# Fitting an antibody to the helical face of YjbR

How does an antibody grip a surface where greasy patches lie among charged side chains? The YjbR protein from Acidobacteriaceae poses this problem on its helices and nearby loops: a binder must cover nonpolar atoms without stranding charges away from water.

Target sequence: MTNTEAIERFRRIALGLPGAAEGSHAGAADFRVNDRIFVTLAYAARNQGTLKLTLKQQADFLAERSDIFEAVHGGWGRMGMTLIRLDADEDILSGAITTAYRNVVSKAATKRRAAKK

Starting antibody Fv: VH: DVQLQESGPSLVKPSQTLSLTCSVTGDSISSEFWSWIRKFPGNRLEYMGYVLNKENTGYNPSLKSRISITRDTSKNQYYLDLNSVTTEDTATYYCANWLLDYWGQGTLVTVSA VL: DIVLTQSPATLSVTPGNSVSLSCRASQSGFYLLHWYQQKSHESPRLLIKYASESVSGIPSRFRGRGRGTRFRLSINSVETEDFGMYFCQQEYGVLTTFGGGTKLEIK

The two are predicted to dock like this:
């Protein structure tokens, strides 16, 4: 699989999720739901996508597949930003992207409900 | 607190359209994605589909062109329409959010001549 | 098309004993496997999310484990309130599917 094909697969999976839209920031594609980023292609030149994961999810994914997952270096990584190889098996790629998507959807719902209390 | 409540007929005749309403209180329906699920006699659950808006719905392929899920943000309600029902559509119908962590109480719909 | 196979279909247990319920997916959804309890005349209740993550308000005797295509729900020291149906659920793209369920009943 070429890097171009892997990037296109990542885009297709991300845009297939409900209400997902493509945006950009700092010259790189990003993917948003309710105008909030869940994954990006900022590291696409390195054959990597970026996922917004919780620290627990990051730890679990790294422990299972350290050959595929890597924490972003520095403060972003310590907040759960996680790299995934774009040529990962499709079930892993799709599951990881969907996990990041659910985190954004879930976090917005939690904030709304907490604010009403 | 978010609460969901199903309403609609409990008896529908074969070949008719089953139409249900989910009323949502405690949050705006425009803030989330919303689902319909049904439970058949024998305790099998089936995910039916979701709605975000007119351009963004998803339906279980097993229901194909028979299903429509819509919403009305002014009433804070969303709806299920299931066309051409048969006795095999007899089930308890639930509304829930897309994340499936909030469910309505369920409403039994019987399809019988 | 994902099929979730739950076993056993029925599990009889004396309160105080521990049990383990099985869920096998025909296809991996990675970590997108969740567990629900449904008691008689109630709506399903989320017990475990992402295979093993605890849910607020759920007793700690409920624990999930597994990865890939094989998952288990354990209930340590079953209480009388735990009897009912248990379902696994796996997300796949924009849709989801449920397992056939395991009925937990008093022995």
């Amino acid at each position: 699989m070429t890097n171009t094909e892997a990037i296109e697969r990542f885009r297709r999976i991300a845009l297939g999720l409900p209400g997902a839209a493509e945006g950009s920031h700092a010259g790189a594609a990003d993917f948003r739901v309710n105008d909030r980023i869940f994954v990006t292609l900022a590291y696409a030149a390195r054959n990597q996508g970026t996922l917004k994961l919780t620290l627990k999810q990051q730890a679990d994914f790294l422990a299972e597949r350290s050959d595929i997952f890597e924490a972003v270096h520095g403060g972003w990584g310590r907040m759960g930003m996680t790299l995934i190889r774009l040529d990962a098996d499709e079930d892993i790629l799709s599951g990881a992207i969907t996990t990041a998507y659910r985190n954004v959807v879930s976090k917005a719902a939690t904030k709304r409900r907490a604010a009403k209390k | 607190d978010v609460q969901l409540q199903e309403s609609g007929p409990s008896l529908v005749k074969p070949s008719q359209t089953l139409s249900l309403t989910c009323s949502v209180t405690g949050d705006s329906i425009s803030s989330e994605f919303w689902s319909w699920i049904r439970k058949f006699p024998g305790n099998r659950l089936e995910y039916m589909g979701y709605v975000l808006n007119k351009e963004n719905t998803g339906y279980n392929p097993s229901l194909k062109s028979r299903i429509s899920i819509t919403r009305d943000t002014s009433k804070n309600q969303y709806y299920l329409d299931l066309n051409s029902v048969t006795t095999e559509d007899t089930a308890t119908y639930y509304c829930a959010n897309w994340l499936l962590d909030y469910w309505g109480q369920g409403t039994l719909v019987t399809v019988s001549a | 098309d994902i099929v979730l196979t739950q076993s056993p279909a029925t599990l009889s247990v004396t309160p105080g004993n521990s049990v383990s319920l099985s869920c096998r997916a025909s296809q991996s959804g990675f970590y997108l496997l969740h567990w629900y309890q449904q008691k008689s005349h109630e709506s399903p209740r989320l017990l475990i999310k992402y295979a093993s993550e605890s849910v607020s308000g759920i007793p700690s005797r409920f624990r999930g484990r597994g990865r890939g295509t094989r998952f288990r729900l354990s209930i340590n020291s079953v209480e009388t309130e735990d009897f009912g149906m248990y379902f696994c659920q796996q997300e796949y793209g924009v849709l989801t599917t449920f397992g056939g369920g395991t009925k937990l009943e008093i022995k």

All structures here are computed, and the binding outcomes are predictions drawn from them, not measurements. Residues are numbered sequentially along each chain, not by an antibody convention. Each trial mutates the parent sequence, the best design so far.

## Trial 1

Problem: What does light-chain L32T+Y50R, in CDR-L1 and CDR-L2, do?

Solution: The modelled interface deteriorates sharply. Light-chain L32 packs against target G95 and T98, and Y50 hydrogen-bonds to target R102; their replacements only graze the surface. Arginine near R102 may be repelled, but the mutations' effects cannot be separated.

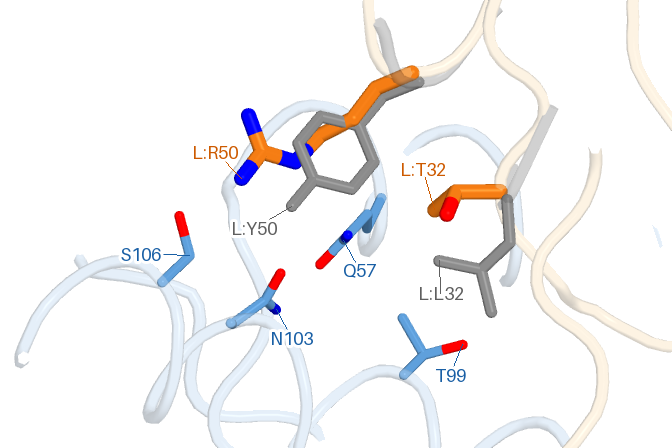
Light-chain L32T+Y50R near target Q57, T99, N103 and S106, with the old binder overlaid on the new pose (old side chains gray, new orange, target blue). Each close-up shows one of several predicted models, with close polar atoms joined by dashes; the text goes by what most predictions agree on, which may be fewer bonds.

## Trial 2

Problem: How does light-chain Y92K+V94G, in CDR-L3, fare?

Solution: Binding is predicted to improve, and this becomes the parent sequence. Lysine brushes target S94 where tyrosine had no steady contact, while glycine gives up valine's packing on target L17 and P18. These contacts do not explain the gain.

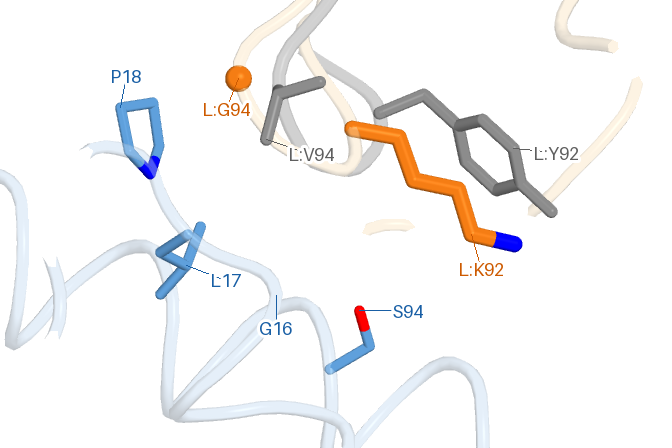
Light-chain Y92K+V94G beside target G16, L17, P18 and S94.

## Trial 3

Problem: What follows from heavy-chain L99W in CDR-H3 with light-chain Y31W in CDR-L1?

Solution: This is a far poorer predicted binder. The leucine rests on target R102, V105 and S106, and the tyrosine on target D60 and F61. The mutant cannot be placed reliably, so crowding by either tryptophan is only a guess.

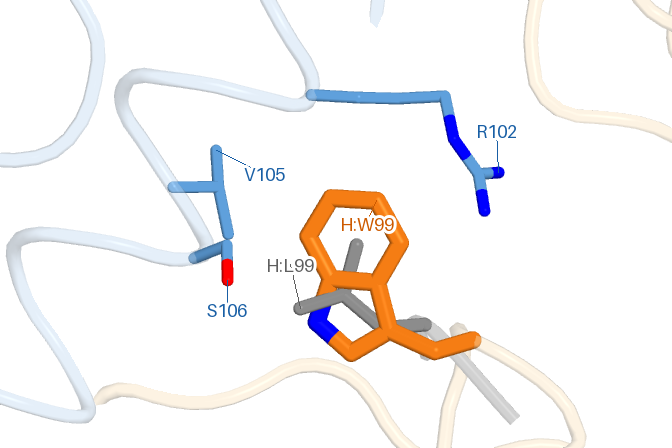
Heavy-chain L99W with target R102, V105 and S106.

## Trial 4

Problem: What happens with heavy-chain G26E+Y50L, in CDR-H1 and CDR-H2?

Solution: The predicted effect is negative. Glutamate, like glycine, only skims target K116. Leucine keeps tyrosine's contact with target P18, but heavy-chain W98 loses its own, suggesting that packing around the proline is disturbed.

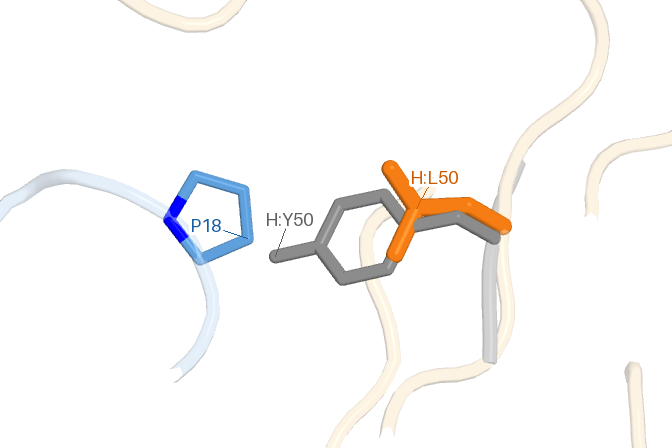
Heavy-chain Y50L beside target P18.

## Trial 5

Problem: Does light-chain S28T+G93Y, in CDR-L1 and CDR-L3, matter?

Solution: The pair is predicted to be harmless. Threonine still packs on target D91, although serine's backbone hydrogen bond disappears. Glycine grazes target G16 and L17, and tyrosine merely grazes target E90, D91 and S94 instead.

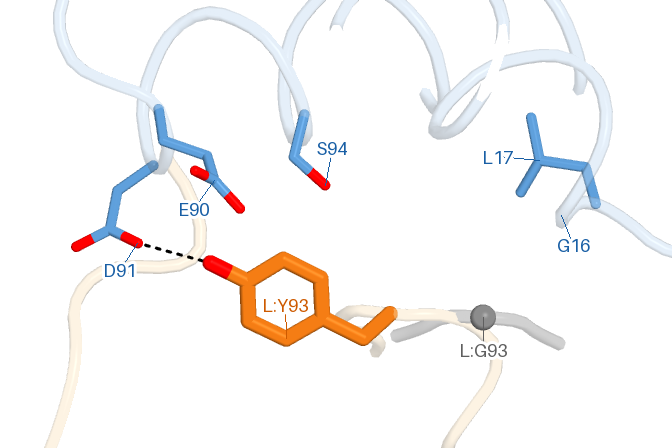
Light-chain G93Y near target G16, L17, E90, D91 and S94.

## Trial 6

Problem: What does removing a hydroxyl through light-chain Y50F do?

Solution: The modelled interface holds steady. The hydrogen bond to target R102 goes, but the ring packs on that arginine and target T99, so the hydroxyl seems dispensable. The parent sequence keeps tyrosine.

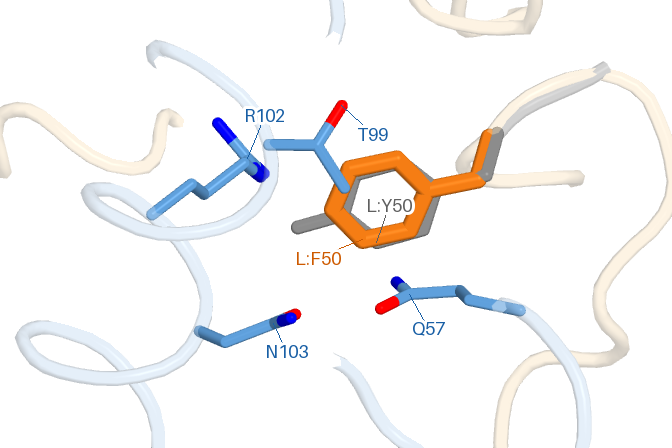
Light-chain Y50F among target Q57, T99, R102 and N103.

## Trial 7

Problem: How does light-chain G94H affect CDR-L3's fit?

Solution: The predicted effect is neutral. Where glycine hardly reaches the target, histidine hydrogen-bonds to the backbone of target G16 and packs on P18. Added contacts need not bring an advantage, and glycine stays.

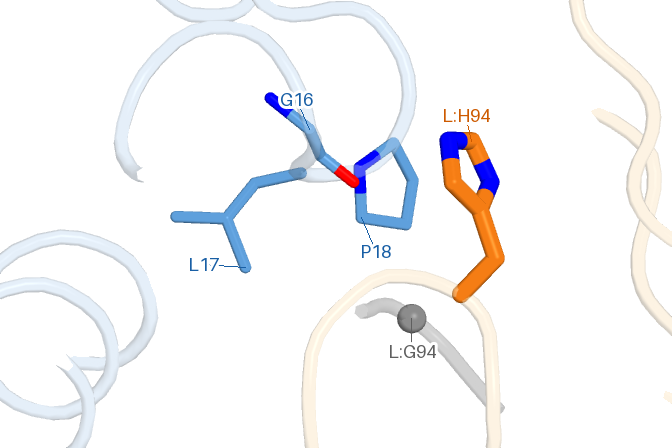
Light-chain G94H beside target G16, L17 and P18.

## Trial 8

Problem: What comes of light-chain Y31N+S52D, in CDR-L1 and CDR-L2?

Solution: Predicted binding is about unchanged. Asparagine retains tyrosine's contact with target F61 and trades packing on D60 for a hydrogen bond to T99, perhaps an even exchange. Aspartate loses serine's faint contact with target K56.

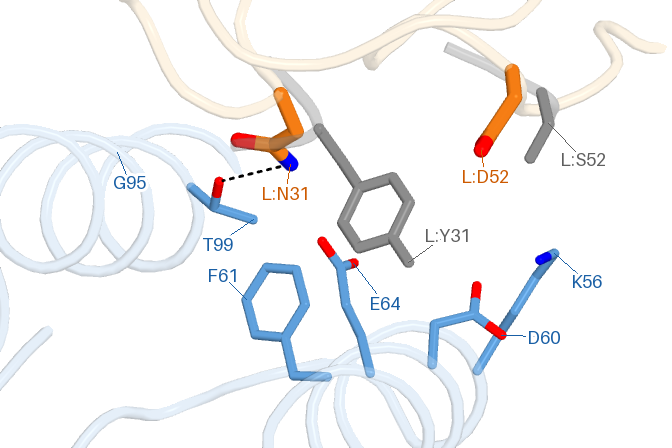
Light-chain Y31N+S52D near target K56, D60, F61 and T99.

## Trial 9

Problem: What is the effect of light-chain L32R?

Solution: It is predicted to impair binding severely. Leucine packs on target T98, and arginine on both G95 and T98. Given the earlier setback involving threonine, this spot probably wants a medium-sized nonpolar side chain; a positive charge near target R102 may add to the cost.

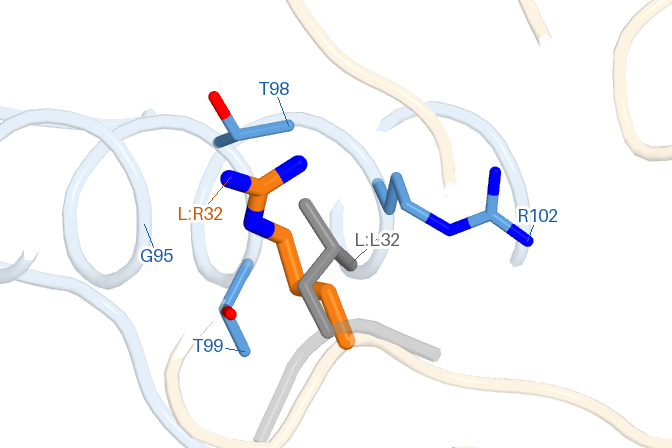
Light-chain L32R against target G95, T98, T99 and R102.

## Trial 10

Problem: Where does light-chain Y50A leave the interface?

Solution: The mutation is predicted to be harmful. Alanine loses tyrosine's hold on target R102, and new hydrogen bonds from light-chain S52 and E53 to target K56 and Q57 do not compensate. Since phenylalanine is tolerated, the ring appears to be what counts.

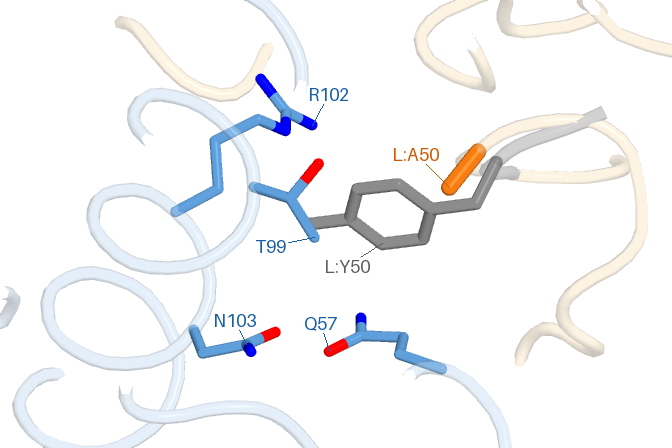
Light-chain Y50A near target Q57, T99, R102 and N103.

## Trial 11

Problem: How does light-chain E53F, in CDR-L2, turn out?

Solution: The modelled interface deteriorates greatly. Glutamate lies against target K56, while phenylalanine packs on K56 and Q57. The extra packing probably cannot replace an acid's attraction to the lysine.

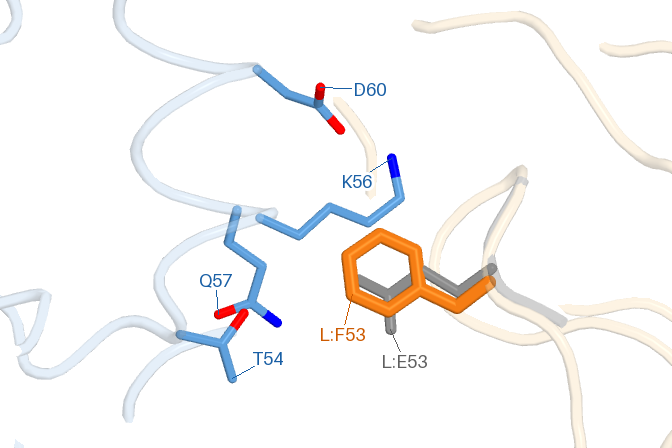
Light-chain E53F beside target T54, K56, Q57 and D60.

## Trial 12

Problem: What about heavy-chain S31W with light-chain S28Y, one in each CDR1?

Solution: The result is a poorer predicted binder. Tryptophan packs on target R112 but forfeits serine's hydrogen bonds to R112 and N34. Tyrosine leaves target D91 to hydrogen-bond with E64 and touch I92. Either ring could be responsible.

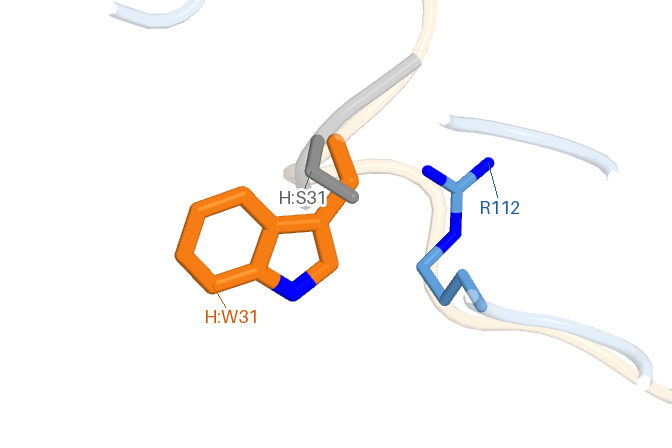
Heavy-chain S31W beside target R112.

## Trial 13

Problem: What does heavy-chain S31G+F33L do in CDR-H1?

Solution: The modelled interface improves, giving a new parent sequence. Glycine keeps the backbone hydrogen bond to target N34 but drops the bond to R112. Leucine retains target P18 while releasing G19 and V33, and heavy-chain N56 now covers target G19. Smaller side chains may let the loops settle, though neither mutation is tested alone.

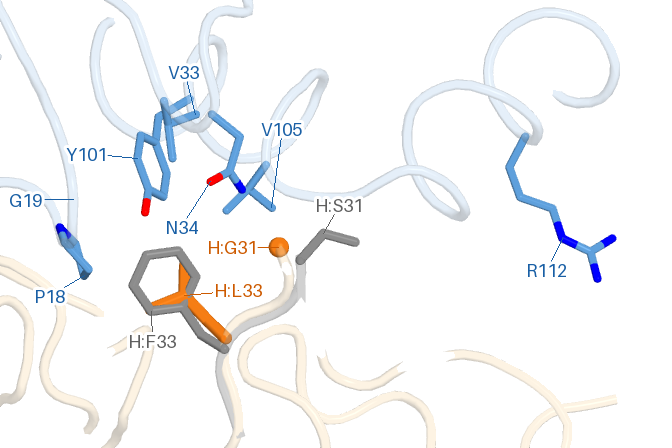
Heavy-chain S31G+F33L near target P18, G19, V33, N34 and R112.

## Trial 14

Problem: What does shortening a CDR-L3 acid through light-chain E91D do?

Solution: This is a better predicted binder and becomes the parent sequence. Both acids form a salt bridge with target R102. With aspartate, light-chain K92 also packs on target S94, and the light-chain G93 backbone hydrogen-bonds to target T98. The shorter side chain plausibly draws the loop closer.

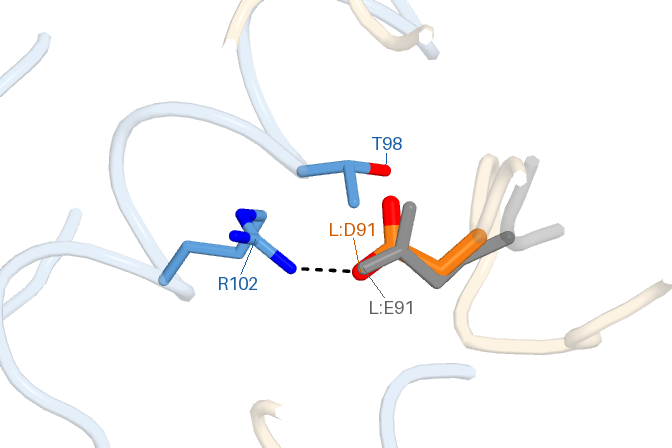
Light-chain E91D with target T98 and R102.

## Trial 15

Problem: How does heavy-chain L52M in CDR-H2 with light-chain F30Y in CDR-L1 fare?

Solution: The predicted effect is negligible. Methionine packs on target N34, which leucine only grazes. Tyrosine keeps phenylalanine's seat on target F61, E64, F69 and I92, adding a hydrogen bond to E64. Losses elsewhere, at target V105 and K107, may offset these gains.

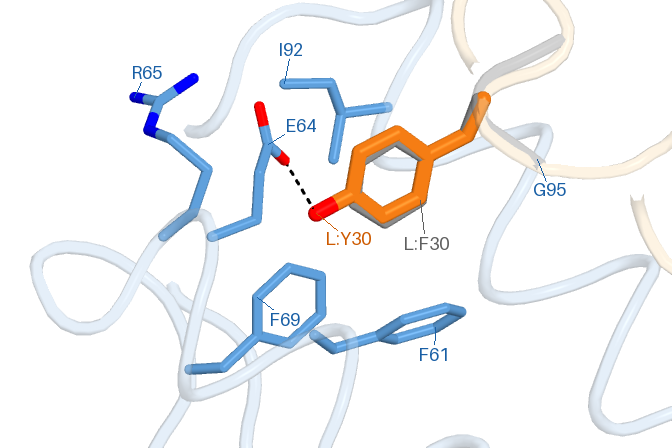
Light-chain F30Y among target F61, E64, F69 and I92.

## Trial 16

Problem: What happens with light-chain G94L?

Solution: It is predicted to impair binding. Glycine skims target L17, P18 and T98, whereas leucine only brushes G16. Histidine was tolerated in the earlier parent sequence, so size alone is an unlikely explanation; leucine may add bulk without a compensating hydrogen bond.

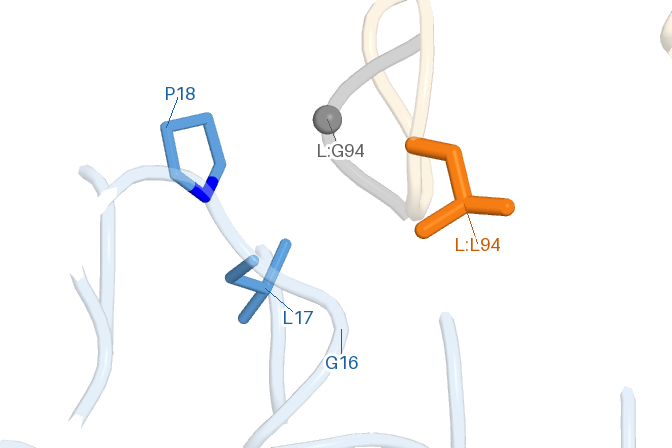
Light-chain G94L near target G16, L17 and P18.

## What this target wants

The best design, from trial 14, carries heavy-chain S31G+F33L and light-chain E91D+Y92K+V94G. It is a far better predicted binder than the start, with a confidently modelled interface.

Final sequence: VH: DVQLQESGPSLVKPSQTLSLTCSVTGDSISGELWSWIRKFPGNRLEYMGYVLNKENTGYNPSLKSRISITRDTSKNQYYLDLNSVTTEDTATYYCANWLLDYWGQGTLVTVSA VL: DIVLTQSPATLSVTPGNSVSLSCRASQSGFYLLHWYQQKSHESPRLLIKYASESVSGIPSRFRGRGRGTRFRLSINSVETEDFGMYFCQQDKGGLTTFGGGTKLEIK

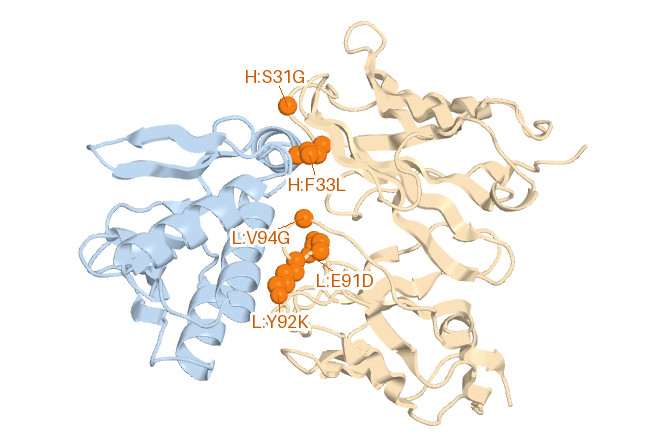
The final complex, with the target pale blue, the binder pale orange and mutated side chains as orange spheres.

The predictions favor surrounding target R102 with a short acid at light-chain 91 and an aromatic ring at light-chain 50, alongside heavy-chain W98 and L99. They also favor leucine at light-chain 32 over target G95 and T98, and glutamate at light-chain 53 beside target K56. A ring at light-chain 30 covers target F61, F69 and I92, while heavy-chain L33, Y50 and W98 enclose target P18.

Glycine at heavy-chain 31 and light-chain 94, leucine at heavy-chain 33 and lysine at light-chain 92, which pairs with target D91 in the final model, are favored as parts of paired mutations. The models argue against arginine at light-chain 32, alanine at 50, phenylalanine at 53 and leucine at 94, and no trial introducing a new aromatic ring improves predicted binding.